Client: This site on a cyclophilin-like domain-containing protein mixes aromatic rings with acids and small hydroxyl groups. How does a minibinder cover the greasy parts while still giving the polar groups partners?

The target: MSKKPILINRRALIAAGVATVLLPSLAKAQQGNEPAGQRRTDMKIRMTFGSQTMIATLYDNPSARDFYSMLPLDLTIEDFSSNEKIVHLPRKLTEEGSGPFENEQPYDLCYFKSWGNLALFCAPYEHTGLIRLGRFDEGYEALHIRGEFPVRIEPVR

The starting design: LEELYKEFQRLLAKAKTKEEVHEVLDDYQARFEALKGKGYSDAEVNYYKNQAYEDAHRKAWELQ

Backbone model:
């Protein structure tokens, strides 16, 4: 994948007035500009290392589904730089439908295409070649614990 | 900007542990970032930041 795009059209946040169950289609129309492949799903995963437990929710995109289909896995989680941990996967994921994304935040769960690893960010980041698979919901403070550990990744049932 | 990247590559080549790789990368990522808006576009700086990120991954792999 090439250079970062020059212009990312960031829309102003819309305070969606979806106060009732009767207006789900209106909320959908108000979010028509949401990037594809960044909608949350019911695919939740648990990552466990040491005494730590982290929960992430995966997005609706082909790479995230491919990753989910491989679980459970027993691998190694390790530090890479000061802002991320990585986990090398046993094979590469599909890159179907991937592309640039914006609004990078700490505790994003990403996949780095070049080396086939998960990239678990715990501080600001900006890199090309990433696919955002999902985001941590709980326990993500564990990403600040330095070291290399056995890690188990499994679906939450 | 290119001279800073050459410095990074030289120091990276001398790294003997993954920890040294990470320290060099962290240092130079900050140095690259500091050049944004000082005669260089964000895109130019980000190009070298991404190259450094790729290089560091390669070096860390080689040290395993």
């Amino acid at each position: 994948m090439s250079k970062k795009p020059i212009l990312i059209n960031r829309r102003a946040l819309i305070a969606a007035g979806v106060a009732t169950v009767l207006l789900p289609s209106l909320a959908k129309a108000q979010q028509g500009n949401e990037p594809a492949g960044q909608r949350r799903t019911d695919m939740k995963i648990r990552m466990t290392f040491g005494s730590q437990t982290m929960i992430a929710t995966l997005y609706d995109n082909p790479s995230a589904r491919d990753f989910y289909s491989m679980l459970p896995l027993d691998l190694t989680i390790e530090d890479f730089s000061s802002n991320e941990k990585i986990v090398h996967l046993p094979r590469k994921l599909t890159e179907e439908g991937s592309g640039p994304f914006e609004n990078e935040q700490p505790y994003d769960l990403c996949y780095f295409k070049s080396w086939g690893n998960l990239a678990l960010f715990c501080a600001p980041y900006e890199h090309t070649g990433l696919i955002r698979l999902g985001r941590f919901d709980e326990g993500y403070e564990a990403l600040h614990i330095r070291g290399e550990f056995p890690v188990r990744i499994e679906p939450v049932r | 900007l290119e001279e800073l990247y050459k410095e990074f590559q030289r120091l990276l080549a001398k790294a003997k542990t993954k920890e040294e790789v990470h320290e060099v990368l962290d240092d130079y990522q900050a140095r690259f970032e500091a050049l944004k808006g000082k005669g260089y576009s964000d895109a130019e700086v980000n190009y070298y930041k991404n190259q450094a990120y790729e290089d560091a991954h390669r070096k860390a792999w080689e040290l395993q």

Consultant: It starts with two helices against the site. Binder helix 2 lies by the target's E78, F80, S81 and S82, while helix 3 crosses F80, E84, F112, W115 and the loop from E126 to T128. The binder has 64 residues, so any higher number belongs to the target. All structures and outcomes here are computed, and none is measured.

Client: I need a binder at least as good as the start. Does H22K clear that bar?

Consultant: No, it is predicted to fall short. Like histidine, lysine rests against the target's F80 and S81, but it brings a positive charge near R146, which probably repels it. Binder D26 also loses its hydrogen bond to S81.

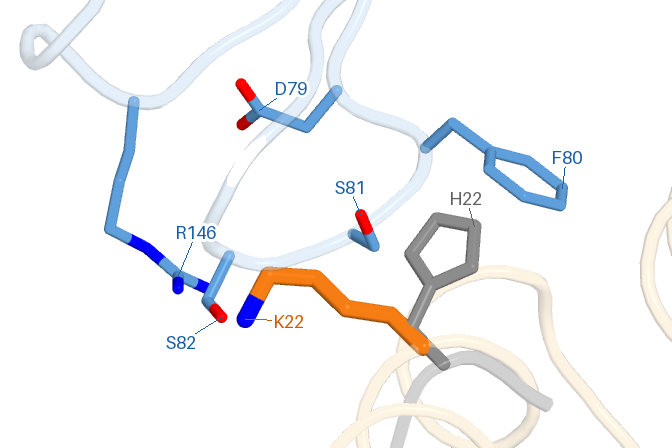
H22K, with the old side chain gray, the new one orange, and target residues including F80, S81 and R146 blue. In every panel, a dashed line is a polar contact in that particular model; the text counts only contacts that most of the models share.

Client: Is the E54W variant predicted to be the better binder?

Consultant: No, far worse. This helix 3 glutamate lies against the target's F112 and hydrogen-bonds to S114. With tryptophan, no reliable bound arrangement emerges, so I can only infer that the bulky ring fits poorly or that the hydrogen bond is missed.

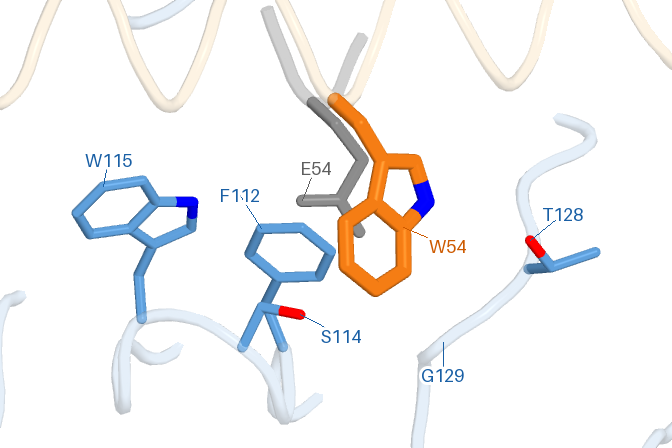
E54W beside target F112, S114 and W115.

Client: Say what H22N+F32L+A56K does to the interaction.

Consultant: It is expected to loosen it greatly. Beforehand, H22 touches the target's F80 and S81, A56 grazes F80, and F32 has no lasting contact. The variant cannot be placed with confidence, and the blame cannot be divided among its swaps.

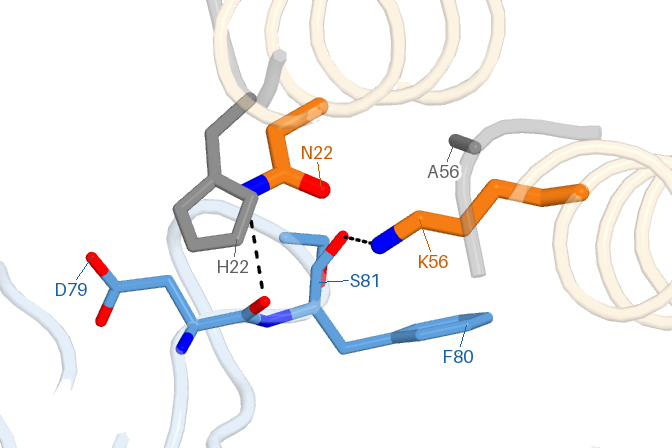
H22N and A56K near target D79, F80 and S81.

Client: Is the H22F variant a stronger binder?

Consultant: Yes, predicted stronger. Phenylalanine keeps the contacts with the target's F80 and S81 and adds D79. A nonpolar ring probably covers this strand better than histidine, even though D26 loses its hydrogen bond to the S82 backbone. H22F is carried forward.

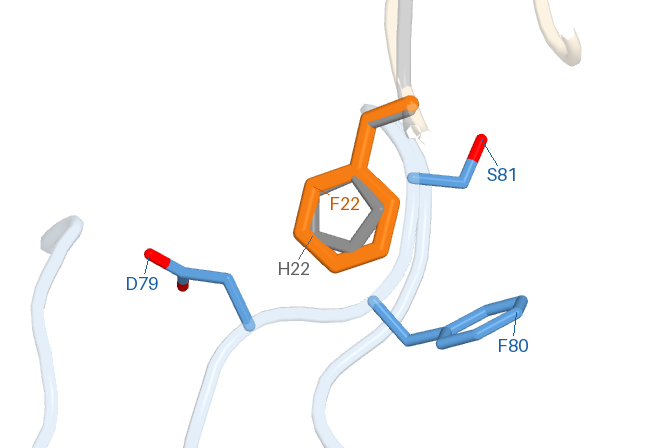
H22F by target D79, F80 and S81, with the old binder laid onto the new pose.

Client: Does L25F weaken or strengthen the grip?

Consultant: It strengthens the modelled grip, and it stays in. On helix 2, leucine touches the target's F80, whereas phenylalanine meets S81. Next door, D26 settles against S81 and trades its hydrogen bond there for one to the S82 backbone. The larger side chain may seat the helix better.

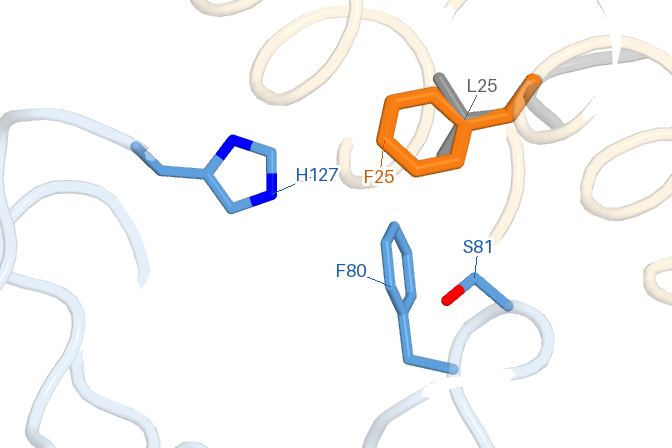
L25F with target F80, S81 and H127.

Client: Does H57N at least match the best design so far?

Consultant: No, it is predicted to fall far short. From helix 3, histidine nestles among the target's F80, I86, F112 and W115. Asparagine yields no trustworthy complex, plausibly because a small amide cannot fill that largely aromatic space.

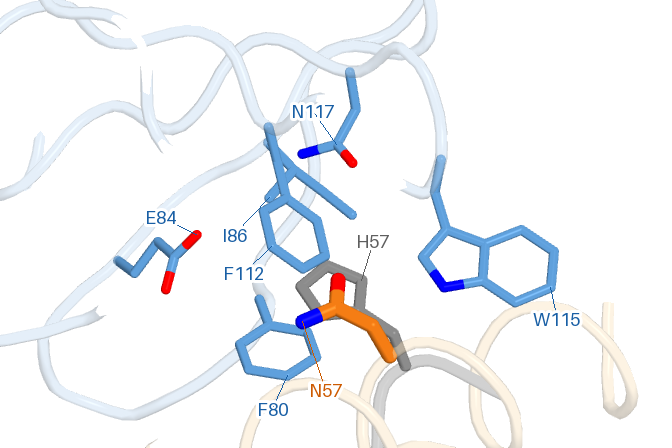
H57N amid target F80, I86, F112 and W115.

Client: Is N50H+A60N+W61Y predicted to bind better?

Consultant: Yes, and these helix 3 swaps are all kept. Where alanine only skims the target's F80, N60 lies against it and hydrogen-bonds to E78 and H88. H50 retains packing and a hydrogen bond with T128, but drops asparagine's bond to that residue's backbone and its contact with H127. Y61 meets W115 as tryptophan does. The new bonds from N60 are a tempting explanation, but no variant isolates that swap.

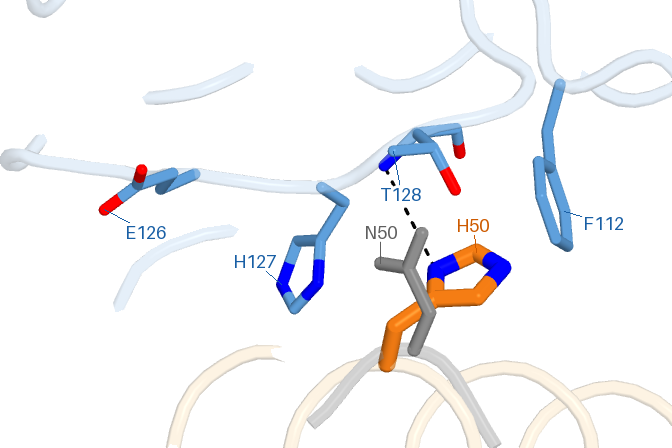
N50H next to target E126, H127 and T128.

Client: What does A56I do to the interaction?

Consultant: It loosens the predicted interaction sharply. Both side chains touch the target's F80, but with isoleucine, binder F25 loses the contact it now has with that ring, and N60 loses its bonds to E78 and H88. The branched side chain seems to wedge its neighbours away.

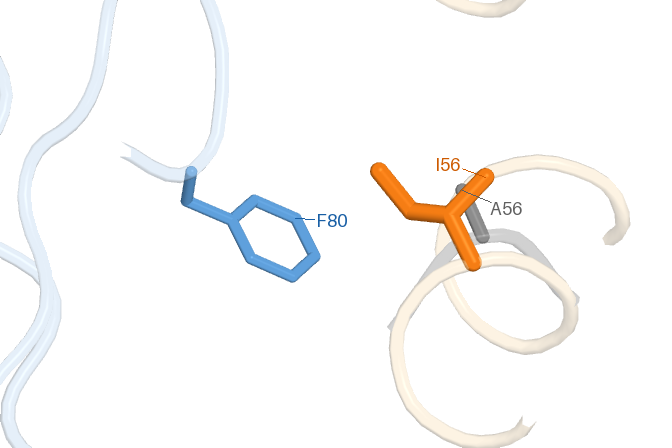
A56I at target F80, with the old binder laid onto the new pose.

Client: Is the F22L variant a stronger binder?

Consultant: No, it is expected to bind about as well, so F22 stays. Leucine still covers the target's D79, F80 and S81, though it misses S82 and R146, which phenylalanine now reaches. Nonpolar coverage of the strand apparently matters more than aromaticity.

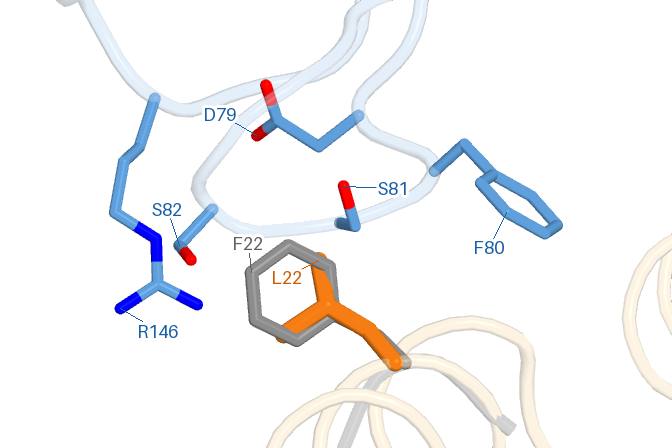
F22L alongside target D79, F80, S81, S82 and R146.

Client: Tell me whether Y53F weakens or strengthens the grip.

Consultant: It weakens the computed grip greatly. This helix 3 tyrosine sits among the target's F80, E84, F112 and H127 and hydrogen-bonds to E84. Phenylalanine lacks that bond and touches L130 instead of F80. Binder H57 picks up a bond to E84 but leaves W115. The hydroxyl likely both satisfies the acid and positions the ring.

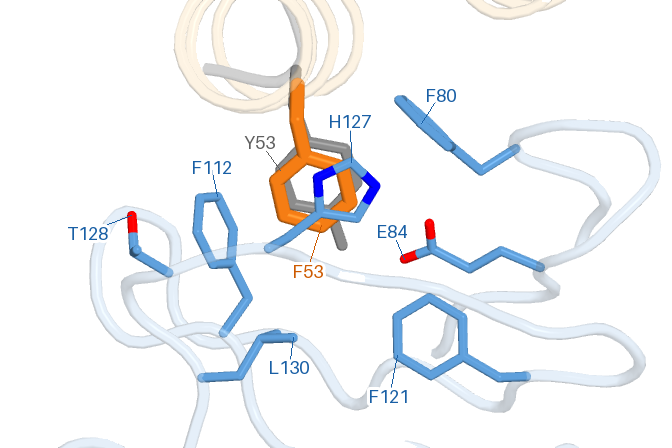
Y53F among target F80, E84, F112, H127 and L130.

Client: My bar is still the best design so far. Does F22W+K49A+H57I clear it?

Consultant: No, it is predicted to miss widely, with no dependable placement on the target. It replaces F22 along the strand, K49 at the fringe of the target's H127, and H57 among the aromatics. Losing H57 is a reasonable suspect given H57N, but the other swaps may contribute.

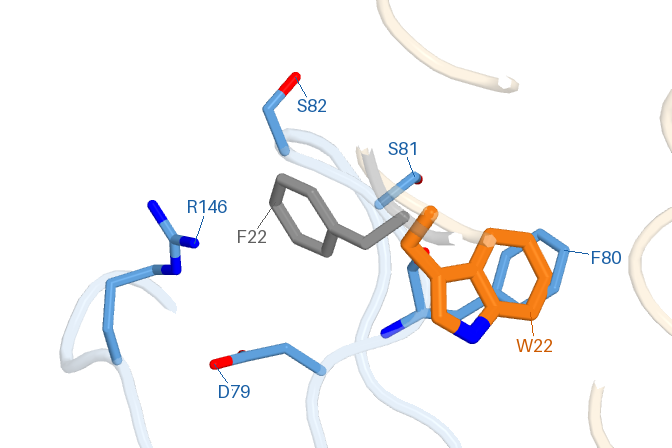
F22W near target F80, S81 and R146, with the variant laid onto the earlier design's pose.

Client: Is F22T+D26Y+Q64S predicted to be the better binder?

Consultant: No, much worse. Before the swaps, F22 covers the strand, D26 hydrogen-bonds to both backbone and side chain of the target's S82, and the terminal Q64 touches H88. Afterwards the complex is too uncertain for contacts to explain the result.

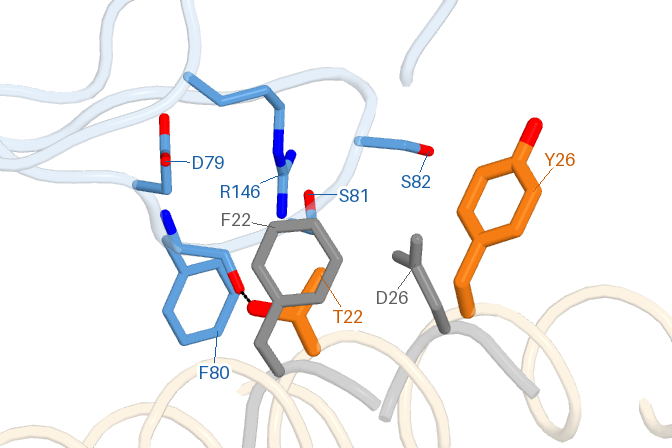
F22T and D26Y facing target F80, S81 and S82.

Client: Say what D26E+H50D+Y61H does to the interaction.

Consultant: It loosens the modelled interaction a great deal. Yet E26 keeps the bonds to the target's S82, D50 still bonds to T128 and adds its backbone, and H61 still meets W115. Position 26 leaves S81 and binder E54 leaves F112, but those modest changes hardly explain so large a drop.

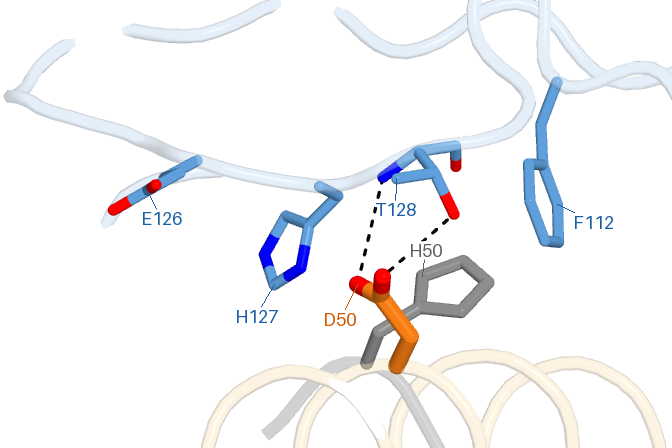
H50D by target E126, H127 and T128.

Client: Is D26P+Y53W+A56G a stronger binder?

Consultant: No, it is predicted to be far weaker. Proline gives up the bonds to the target's S82, tryptophan bonds to E84 and H127 but leaves F80, and glycine scarcely reaches F80. Binder E54 also loses F112 and S114. Proline and glycine can both destabilize helices, though no single cause is established.

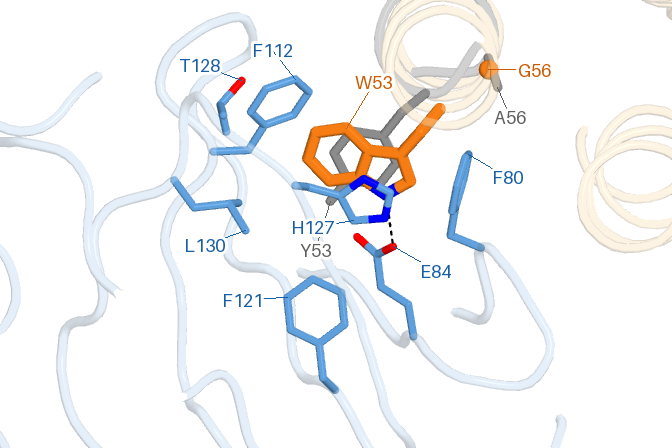
Y53W and A56G with target F80, E84, F112 and H127.

Client: Does D26I weaken or strengthen the hold on the target?

Consultant: It is expected to weaken it severely. Isoleucine still touches the target's S81 but cannot make aspartate's hydrogen bonds to S82, and binder N46 loses its bond to E126. This suggests that S82 needs a polar partner.

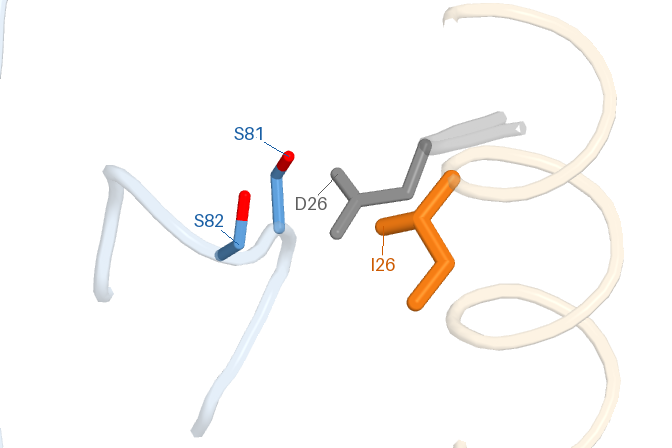
D26I opposite target S81 and S82.

Client: Is K18R at least as good as the best design so far?

Consultant: No, it falls short in the prediction. This helix 2 lysine lies against the target's E78 and forms a salt bridge with it. Arginine bridges both E78 and E148 and bonds to the D79 backbone, but F22 and D26 lose packing against S82, and F22 leaves R146. The extra polar links may pull the helix out of a better position.

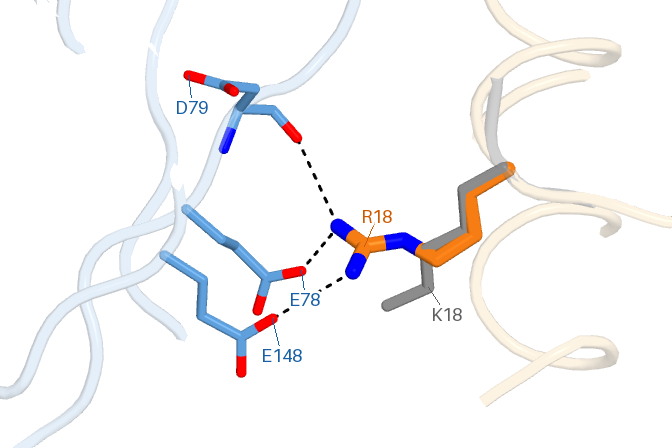
K18R with target E78, D79 and E148, the old binder laid onto the new pose.

Client: Is K14A+A56G+Q64S predicted to be the better binder?

Consultant: Yes, predicted better, so these swaps are carried forward. Position 14, on helix 1, has no steady target contact either way. G56 and S64 only brush the target's F80 and H88, which their predecessors lie against. Meanwhile H57 gains a hydrogen bond to E84 and Y61 reaches H88, although N46 loses its bond to E126. Smaller residues may let helix 3 settle differently, but none can be credited alone.

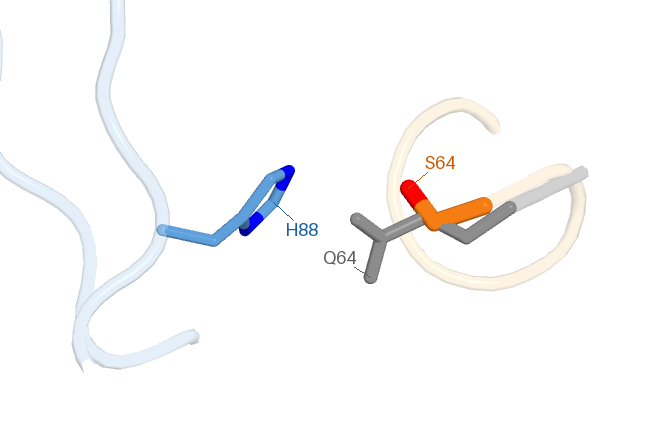
Q64S beside target H88.

Client: What does Y53K+H57Y+S64T do to the interaction?

Consultant: It is predicted to loosen it greatly. K53 forms a salt bridge with the target's E84 and keeps F112, but loses tyrosine's contacts with F80 and H127. Y57 adds I86, W115 and N117, while T64 sits clear of the target. The lost ring at 53 may outweigh those gains, though the swaps are not separated.

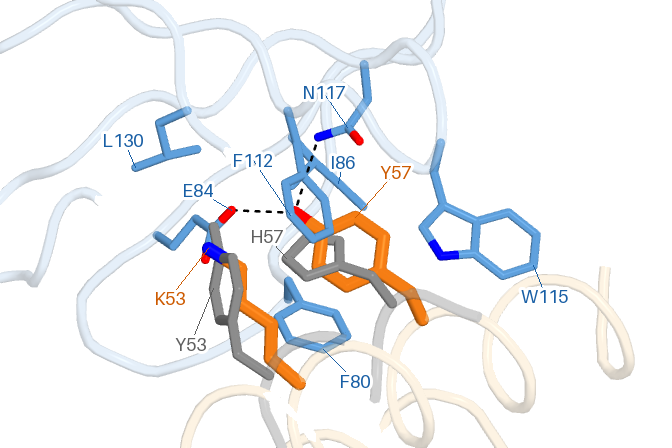
H57Y and Y53K among target F80, E84, F112, W115 and N117.

Client: Which design is best overall?

Consultant: The one carrying K14A+H22F+L25F+N50H+A56G+A60N+W61Y+Q64S. It is predicted to bind far better than the start, with a confidently modelled interface.

Its sequence: LEELYKEFQRLLAAAKTKEEVFEVFDDYQARFEALKGKGYSDAEVNYYKHQAYEDGHRKNYELS

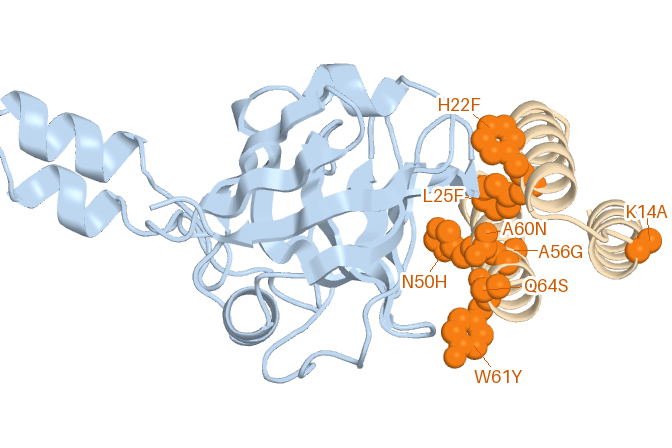
The final complex, with the target pale blue, the binder pale orange, and side chains that differ from the start as orange spheres.

Client: So what does this target want from a binder?

Consultant: The predictions favor rings around the target's F80 and F112, combined with well-placed hydrogen bonds. On binder helix 3, that means tyrosine at 53 and histidine at 57, both bonding to E84, and glutamate at 54 reaching S114. Position 56 does best small, as alanine or glycine. H50, N60 and Y61 are favored as a set, engaging T128, E78, H88 and W115.

On helix 2, they favor phenylalanine or leucine at 22, phenylalanine at 25, aspartate at 26 for the target's S82, and lysine at 18 for E78.

They disfavor a positive charge at 22, isoleucine at 26 or 56, tryptophan at 54, and removing the hydroxyl at 53 or the ring at 57. An added contact appears to help only when the neighbouring residues stay well seated.